# Reading a nanobody interface with an EthD domain protein

The target is an EthD domain-containing protein from Aspergillus.

Target sequence: MPKDLTFNVHYTDEFSHNFYGDGKKLAGNMREIYHDQNIEFPDDFDSTMTVPPVHFMQVSASDDVDVEKLKAVHVPAGLDVEIHEWHM

Starting nanobody, numbered sequentially along the chain: QVQLVETGGGLVQAGGSLRLSCAASGNTSRILVTGWYRQAPGKQRELVAAITRGGNTGYADSVQGRFTISRDNAKNAVYLQMNSLTPEDTAVYFCNAELIGLGLSEEEAFYWGQGTQVTVSS

All structures and binding changes here come from a computational model that assesses predicted interfaces, not from measurements.

## Loop contacts with target H74, F19 and I33

Binder G101, in CDR3, makes a backbone-to-backbone hydrogen bond with target H74. G101->E would impair predicted recognition of the target. True?

True, predicted recognition is impaired, and the mutant has no reliable pose. Glycine allows close approaches and backbone angles that other residues resist, and this hydrogen bond may depend on that freedom. The starting design remains the baseline, and stays so until a mutant improves on it.

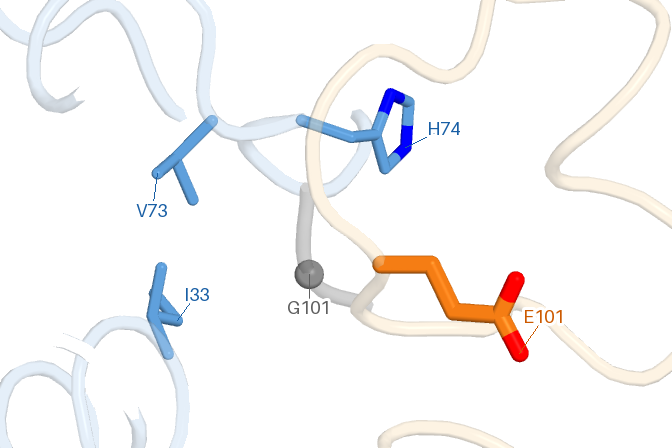
G101->E near target I33, V73 and H74, with the old side chain in gray, the new one in orange and target residues in blue. These views use one predicted model apiece and draw its polar contacts as dashes; the text goes by what most predictions agree on, which may be fewer bonds.

Binder N56, in CDR2, hydrogen bonds to the backbone of target F19. Can N56->I be regarded as beneficial for predicted engagement?

No, it is predicted to be highly detrimental, and the model cannot place the binder with confidence. Isoleucine has no polar side-chain group, so it probably forfeits that bond.

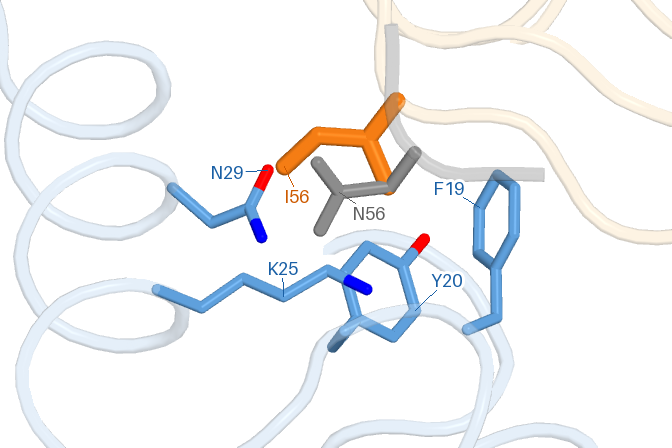
N56->I near target F19, Y20, K25 and N29.

Does G101->L, at the glycine bonded to target H74, cost anything in modelled binding?

Yes, modelled binding is lost, and the pose becomes uncertain. An uncharged side chain fails as glutamate did, which suggests a problem of space or backbone shape.

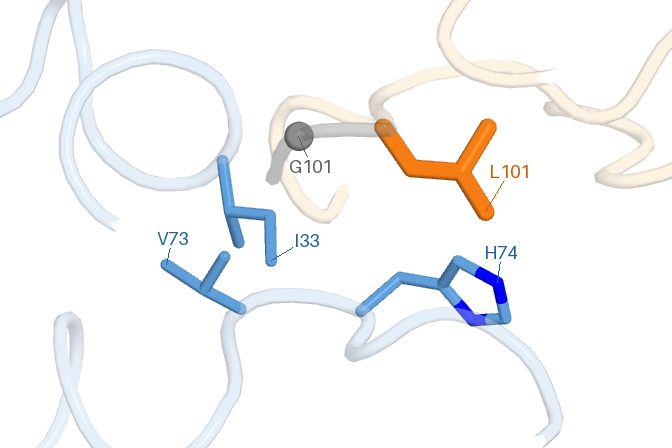
G101->L near target I33, V73 and H74.

Binder L32, in CDR1, rests against target E32, I33 and P76. Does L32->Y improve predicted binding, or is it a liability?

Neither; it is about neutral in the prediction. Tyrosine keeps those contacts and also packs against and hydrogen bonds to target N29, while binder V33 loses touch with target Y20. Gain and loss may cancel, and the baseline keeps leucine.

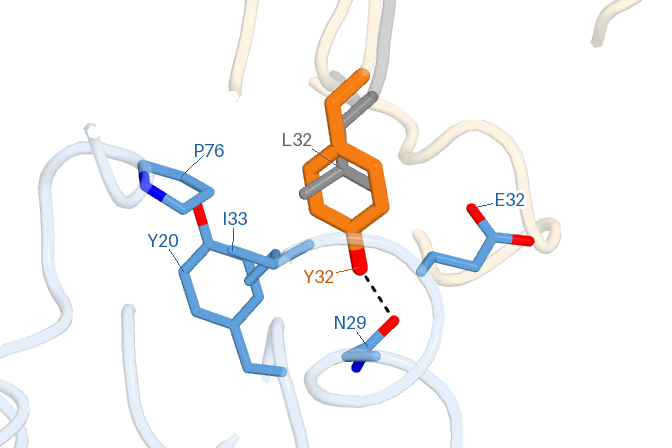
L32->Y among target Y20, N29, E32, I33 and P76.

In CDR2, binder T52 packs against target F19 and Y20, while binder T57 only grazes F19. Could you say whether T52->V with T57->W is likely to hurt the interaction?

Yes, the pair is predicted to hurt it badly, leaving no dependable pose. Valine removes a hydroxyl and tryptophan adds considerable bulk, but neither is tested alone, so the blame cannot be assigned.

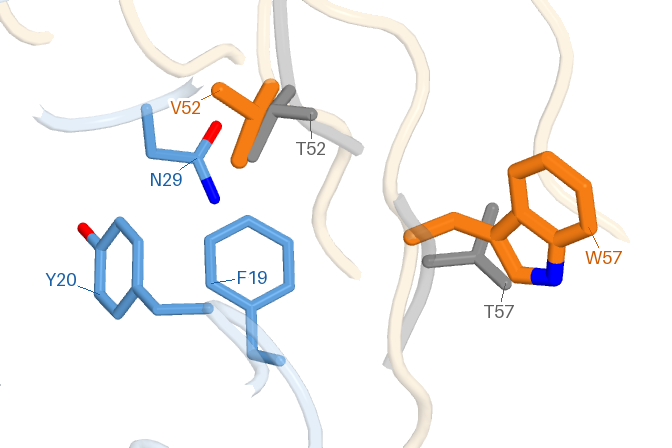
T52->V and T57->W near target F19, Y20 and N29.

## CDR3 around target H74

G101->F puts an aromatic ring on the binder residue whose backbone pairs with target H74. This would impair predicted recognition. True?

True, and severely: the model finds no convincing arrangement of the complex. A large, rigid ring probably cannot fit where the two backbones meet.

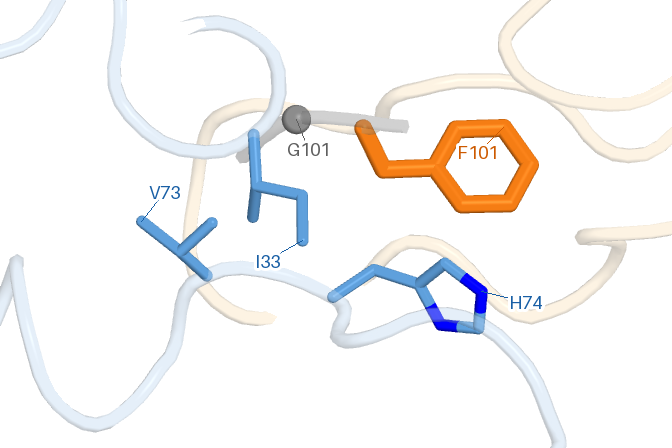
G101->F near target I33, V73 and H74.

Binder E106 has no steady target contact, unlike G101 with its bond to target H74. Can G101->H with E106->S be regarded as beneficial for modelled engagement?

No, the combination is predicted to be detrimental, and its pose is unresolved. Earlier mutants make the loss of glycine the suspect, though this pair alone cannot establish that.

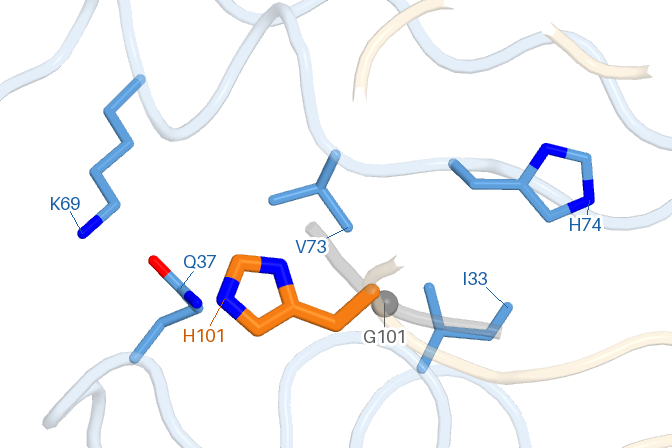
G101->H near target I33, Q37, K69, V73 and H74.

Does G101->H by itself, at that same contact with target H74, cost any predicted binding?

Yes, predicted binding falls, again without a trustworthy pose. Histidine is therefore enough to cause a loss without E106->S. Its ability to form hydrogen bonds apparently cannot make up for its size.

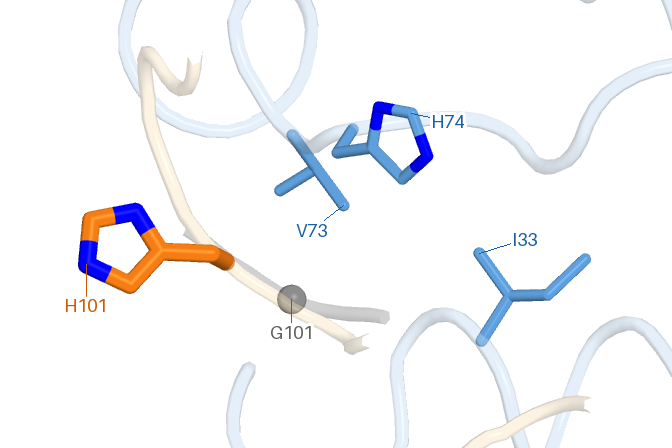
G101->H near target I33, V73 and H74.

Binder L99 only brushes target H74. Does L99->Q improve computed binding, or is it a liability?

Neither; computed binding is about the same. Glutamine makes equally marginal contact, which likely explains why a polar side chain can replace a hydrophobic one here. The baseline keeps L99.

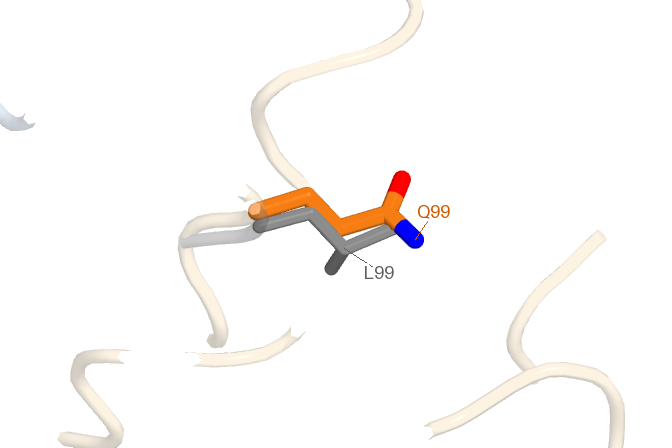
L99->Q, with no target residue close enough to be drawn.

Binder E106 forms no lasting contact with the target. Is E106->P likely to hurt the interaction?

No, the predicted interaction stays much the same. Proline makes no steady contact either, and this part of the loop seems to tolerate both a stiffer backbone and the loss of a charge. The substitution is not kept.

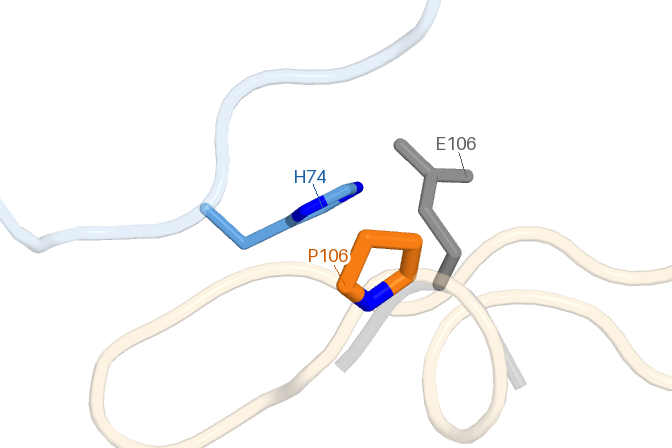
E106->P with target H74.

## Around target E32, I33 and F19

Binder R53, in CDR2, forms a salt bridge with target E32. R53->W would impair predicted recognition. True?

True, predicted recognition suffers, and the binder's placement becomes doubtful. Tryptophan cannot pair with the target's negative charge, and its rigid bulk may fit poorly where a flexible arginine lay.

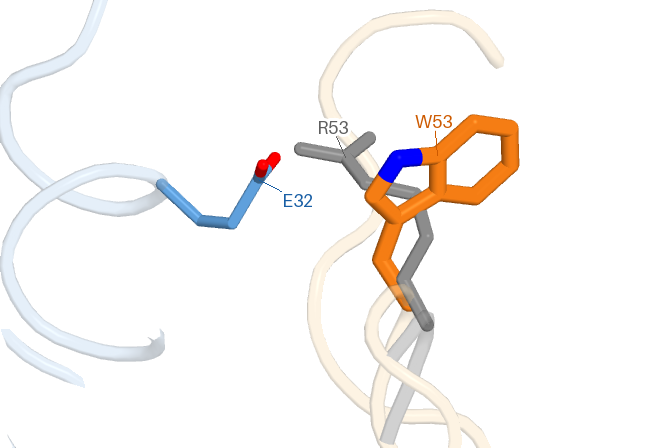
R53->W with target E32.

Binder I100, in CDR3, packs against target I33 and P76. Can I100->V be regarded as beneficial for predicted engagement?

Yes, it is predicted to be beneficial, and this mutant becomes the baseline. Valine touches the same two residues, so the contacts do not explain the gain. Being one methyl group smaller, it may settle more easily onto this hydrophobic patch.

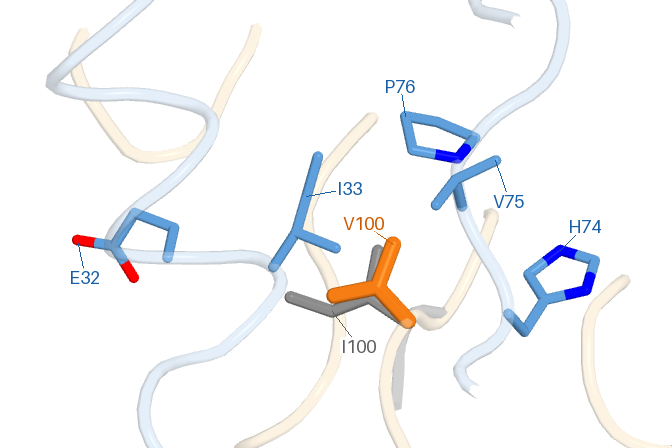
I100->V near target E32, I33, H74, V75 and P76.

Binder G58, in CDR2, makes only glancing contact with target F15 and F19. Does G58->S cost anything in modelled binding?

Yes, modelled binding weakens. Serine packs against both rings and binder R53 gains packing on target E32, but binder E98 loses a hydrogen bond that it makes to target H74 in the baseline. Even a small side chain may shift the binder enough to disturb a distant contact, so G58 stays.

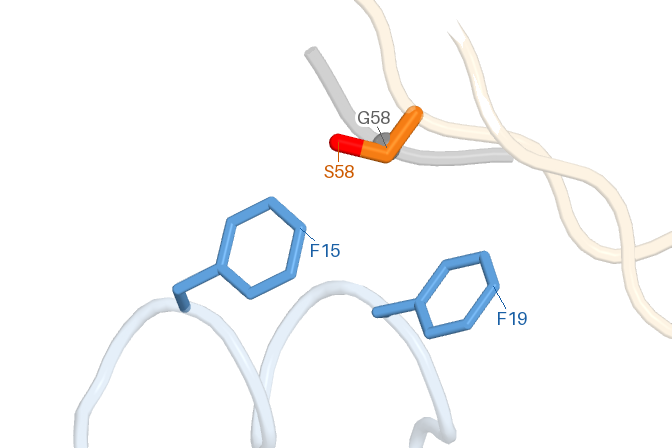
G58->S beside target F15 and F19.

## CDR1, CDR3 and their neighbors

With V100 now next door, binder G101 still bonds to the backbone of target H74. Does G101->L improve predicted binding in this setting, or is it a liability?

It is a serious liability in the prediction, with no credible pose. Trimming the neighboring side chain does not appear to make room for leucine.

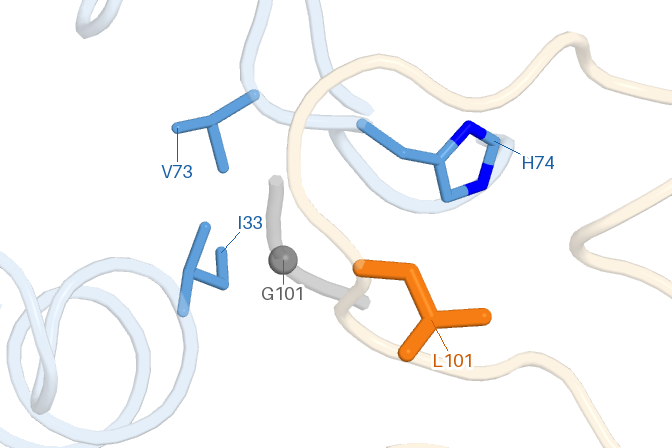
G101->L near target I33, V73 and H74.

Binder L32 lies against target E32, I33 and P76, and binder A109, in CDR3, against target H74. Could you say whether L32->F with A109->W is likely to hurt the interaction?

No, the pair is predicted to help, and both substitutions join V100 in the baseline. Phenylalanine keeps leucine's contacts and extends to target Y20 and N29, while tryptophan packs on target H74. Elsewhere, binder N56 gains contact with target K25, and binder L104 leaves H74. The broader aromatic surfaces may fit the target more fully, but neither substitution can be credited alone.

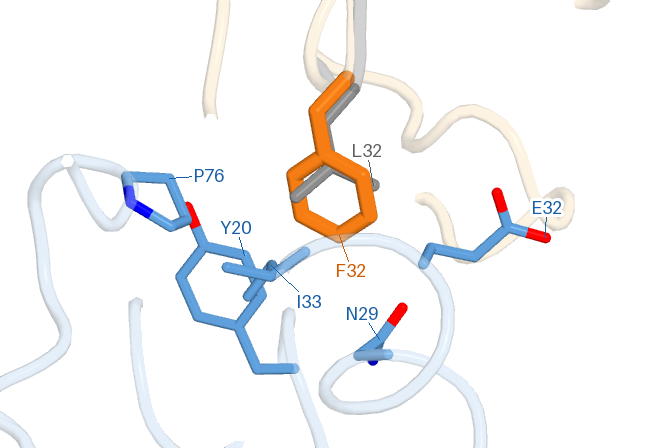
L32->F among target Y20, N29, E32, I33 and P76.

Binder F32 touches target Y20, N29, E32, I33 and P76, sharing the last two with binder V100. F32->Y with V100->I would impair predicted recognition. True?

True, predicted recognition is greatly impaired. Tyrosine hydrogen bonds to target N29 but loses Y20, while isoleucine keeps valine's partners. Both the lost aromatic contact and the reversal of an earlier gain could contribute, and the baseline is unchanged.

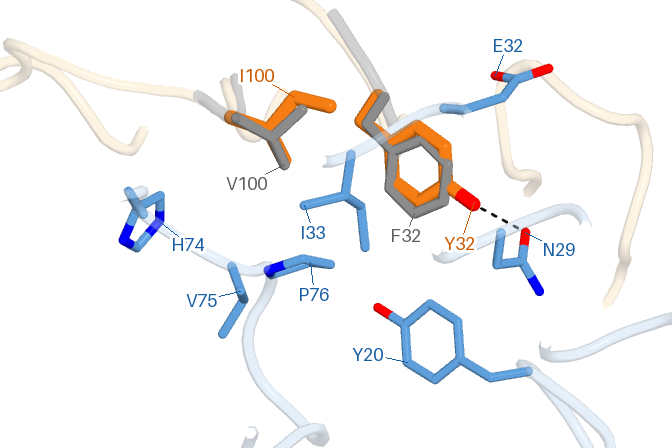
F32->Y and V100->I near target Y20, N29, E32, I33, H74 and P76.

Binder V33, in CDR1, sits against target F19 and Y20. Can V33->R be regarded as beneficial for modelled engagement?

No, it is predicted to be strongly detrimental. Arginine retains only F19, binder T52 also loses Y20, and binder E98 loses its hydrogen bond to target H74. Binder R53 gains hydrogen bonds to target H35 and the backbone of target E32, and binder L104 returns to H74, yet these do not compensate. A long, charged side chain probably disrupts the close packing around the target's aromatic rings.

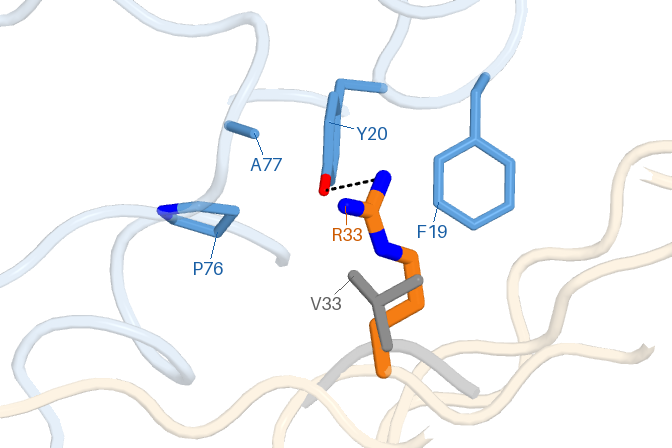
V33->R near target F19, Y20, P76 and A77.

Binder F32 spans target Y20, N29, E32, I33 and P76, while binder L102, in CDR3, covers target K69, A72 and V73. Does F32->Y with L102->M cost any predicted binding?

Yes, a great deal of predicted binding is lost. Tyrosine again gives up target Y20 while bonding to N29, and methionine loses target A72. The recurrence casts suspicion on tyrosine, but it was neutral against leucine and is never tested alone against phenylalanine.

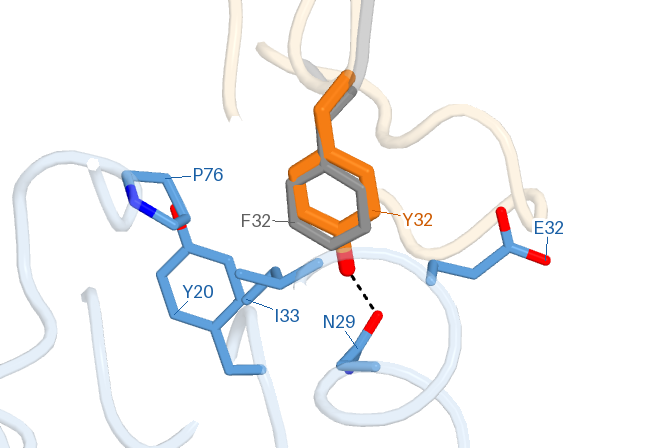
F32->Y among target Y20, N29, E32, I33 and P76.

Binder T52 contacts target F19 and Y20, and binder L102 contacts target K69, A72 and V73. Does T52->Y with L102->I improve predicted binding, or is it a liability?

It is a major predicted liability, and no well-defined pose emerges. Tyrosine may crowd the target's rings, or isoleucine's branching near the backbone may distort the loop beside binder G101. Their effects cannot be separated, and neither is kept.

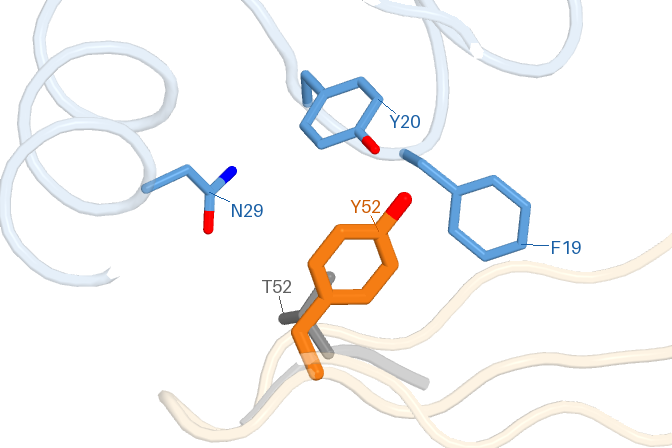
T52->Y near target F19, Y20 and N29.

## What this target wants from a binder

The best design carries L32->F, I100->V and A109->W. It is predicted to bind far better than the starting nanobody, with moderate confidence in the modelled interface.

Final sequence: QVQLVETGGGLVQAGGSLRLSCAASGNTSRIFVTGWYRQAPGKQRELVAAITRGGNTGYADSVQGRFTISRDNAKNAVYLQMNSLTPEDTAVYFCNAELVGLGLSEEEWFYWGQGTQVTVSS

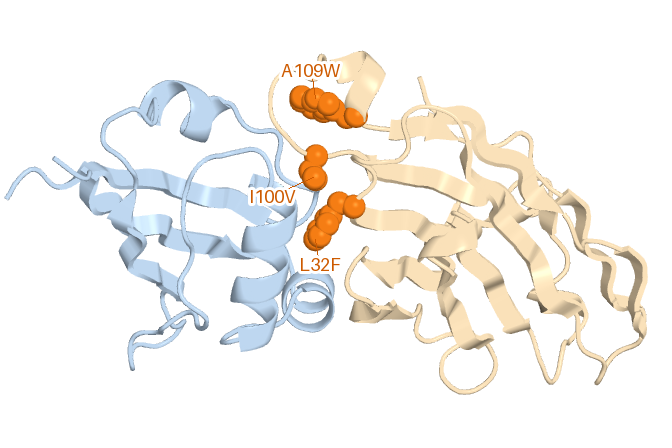
The final complex, with the target in pale blue, the binder in pale orange and side chains that differ from the start as orange spheres.

Along the target's H74 loop, the predictions most consistently favor glycine at binder position 101 for a backbone hydrogen bond. Acidic, aliphatic and aromatic replacements all fare worse. Around it, binder V100 supplies compact hydrophobic packing on target I33 and P76, L102 covers target K69, A72 and V73, and W109 lies against H74. Binder E98 hydrogen bonds to H74 and the backbone of target A77, although it is never itself varied.

Against the target's helices, the predictions favor phenylalanine at binder position 32, introduced together with W109, and small residues facing target F19 and Y20. Binder V33, A50 and T52 fill that role, with framework L47 on target F15; A50 and L47 are untested. The model also prefers glycine at binder position 58, and polar N56 and R53 over hydrophobic replacements, though their starting hydrogen bond and salt bridge are not among the final design's main contacts. Binder positions 99 and 106 tolerate the single substitutions tried.

The predictions argue against any side chain at binder position 101, a long charged one at 33, and substitutions that trade packing on target Y20 for new polar contacts.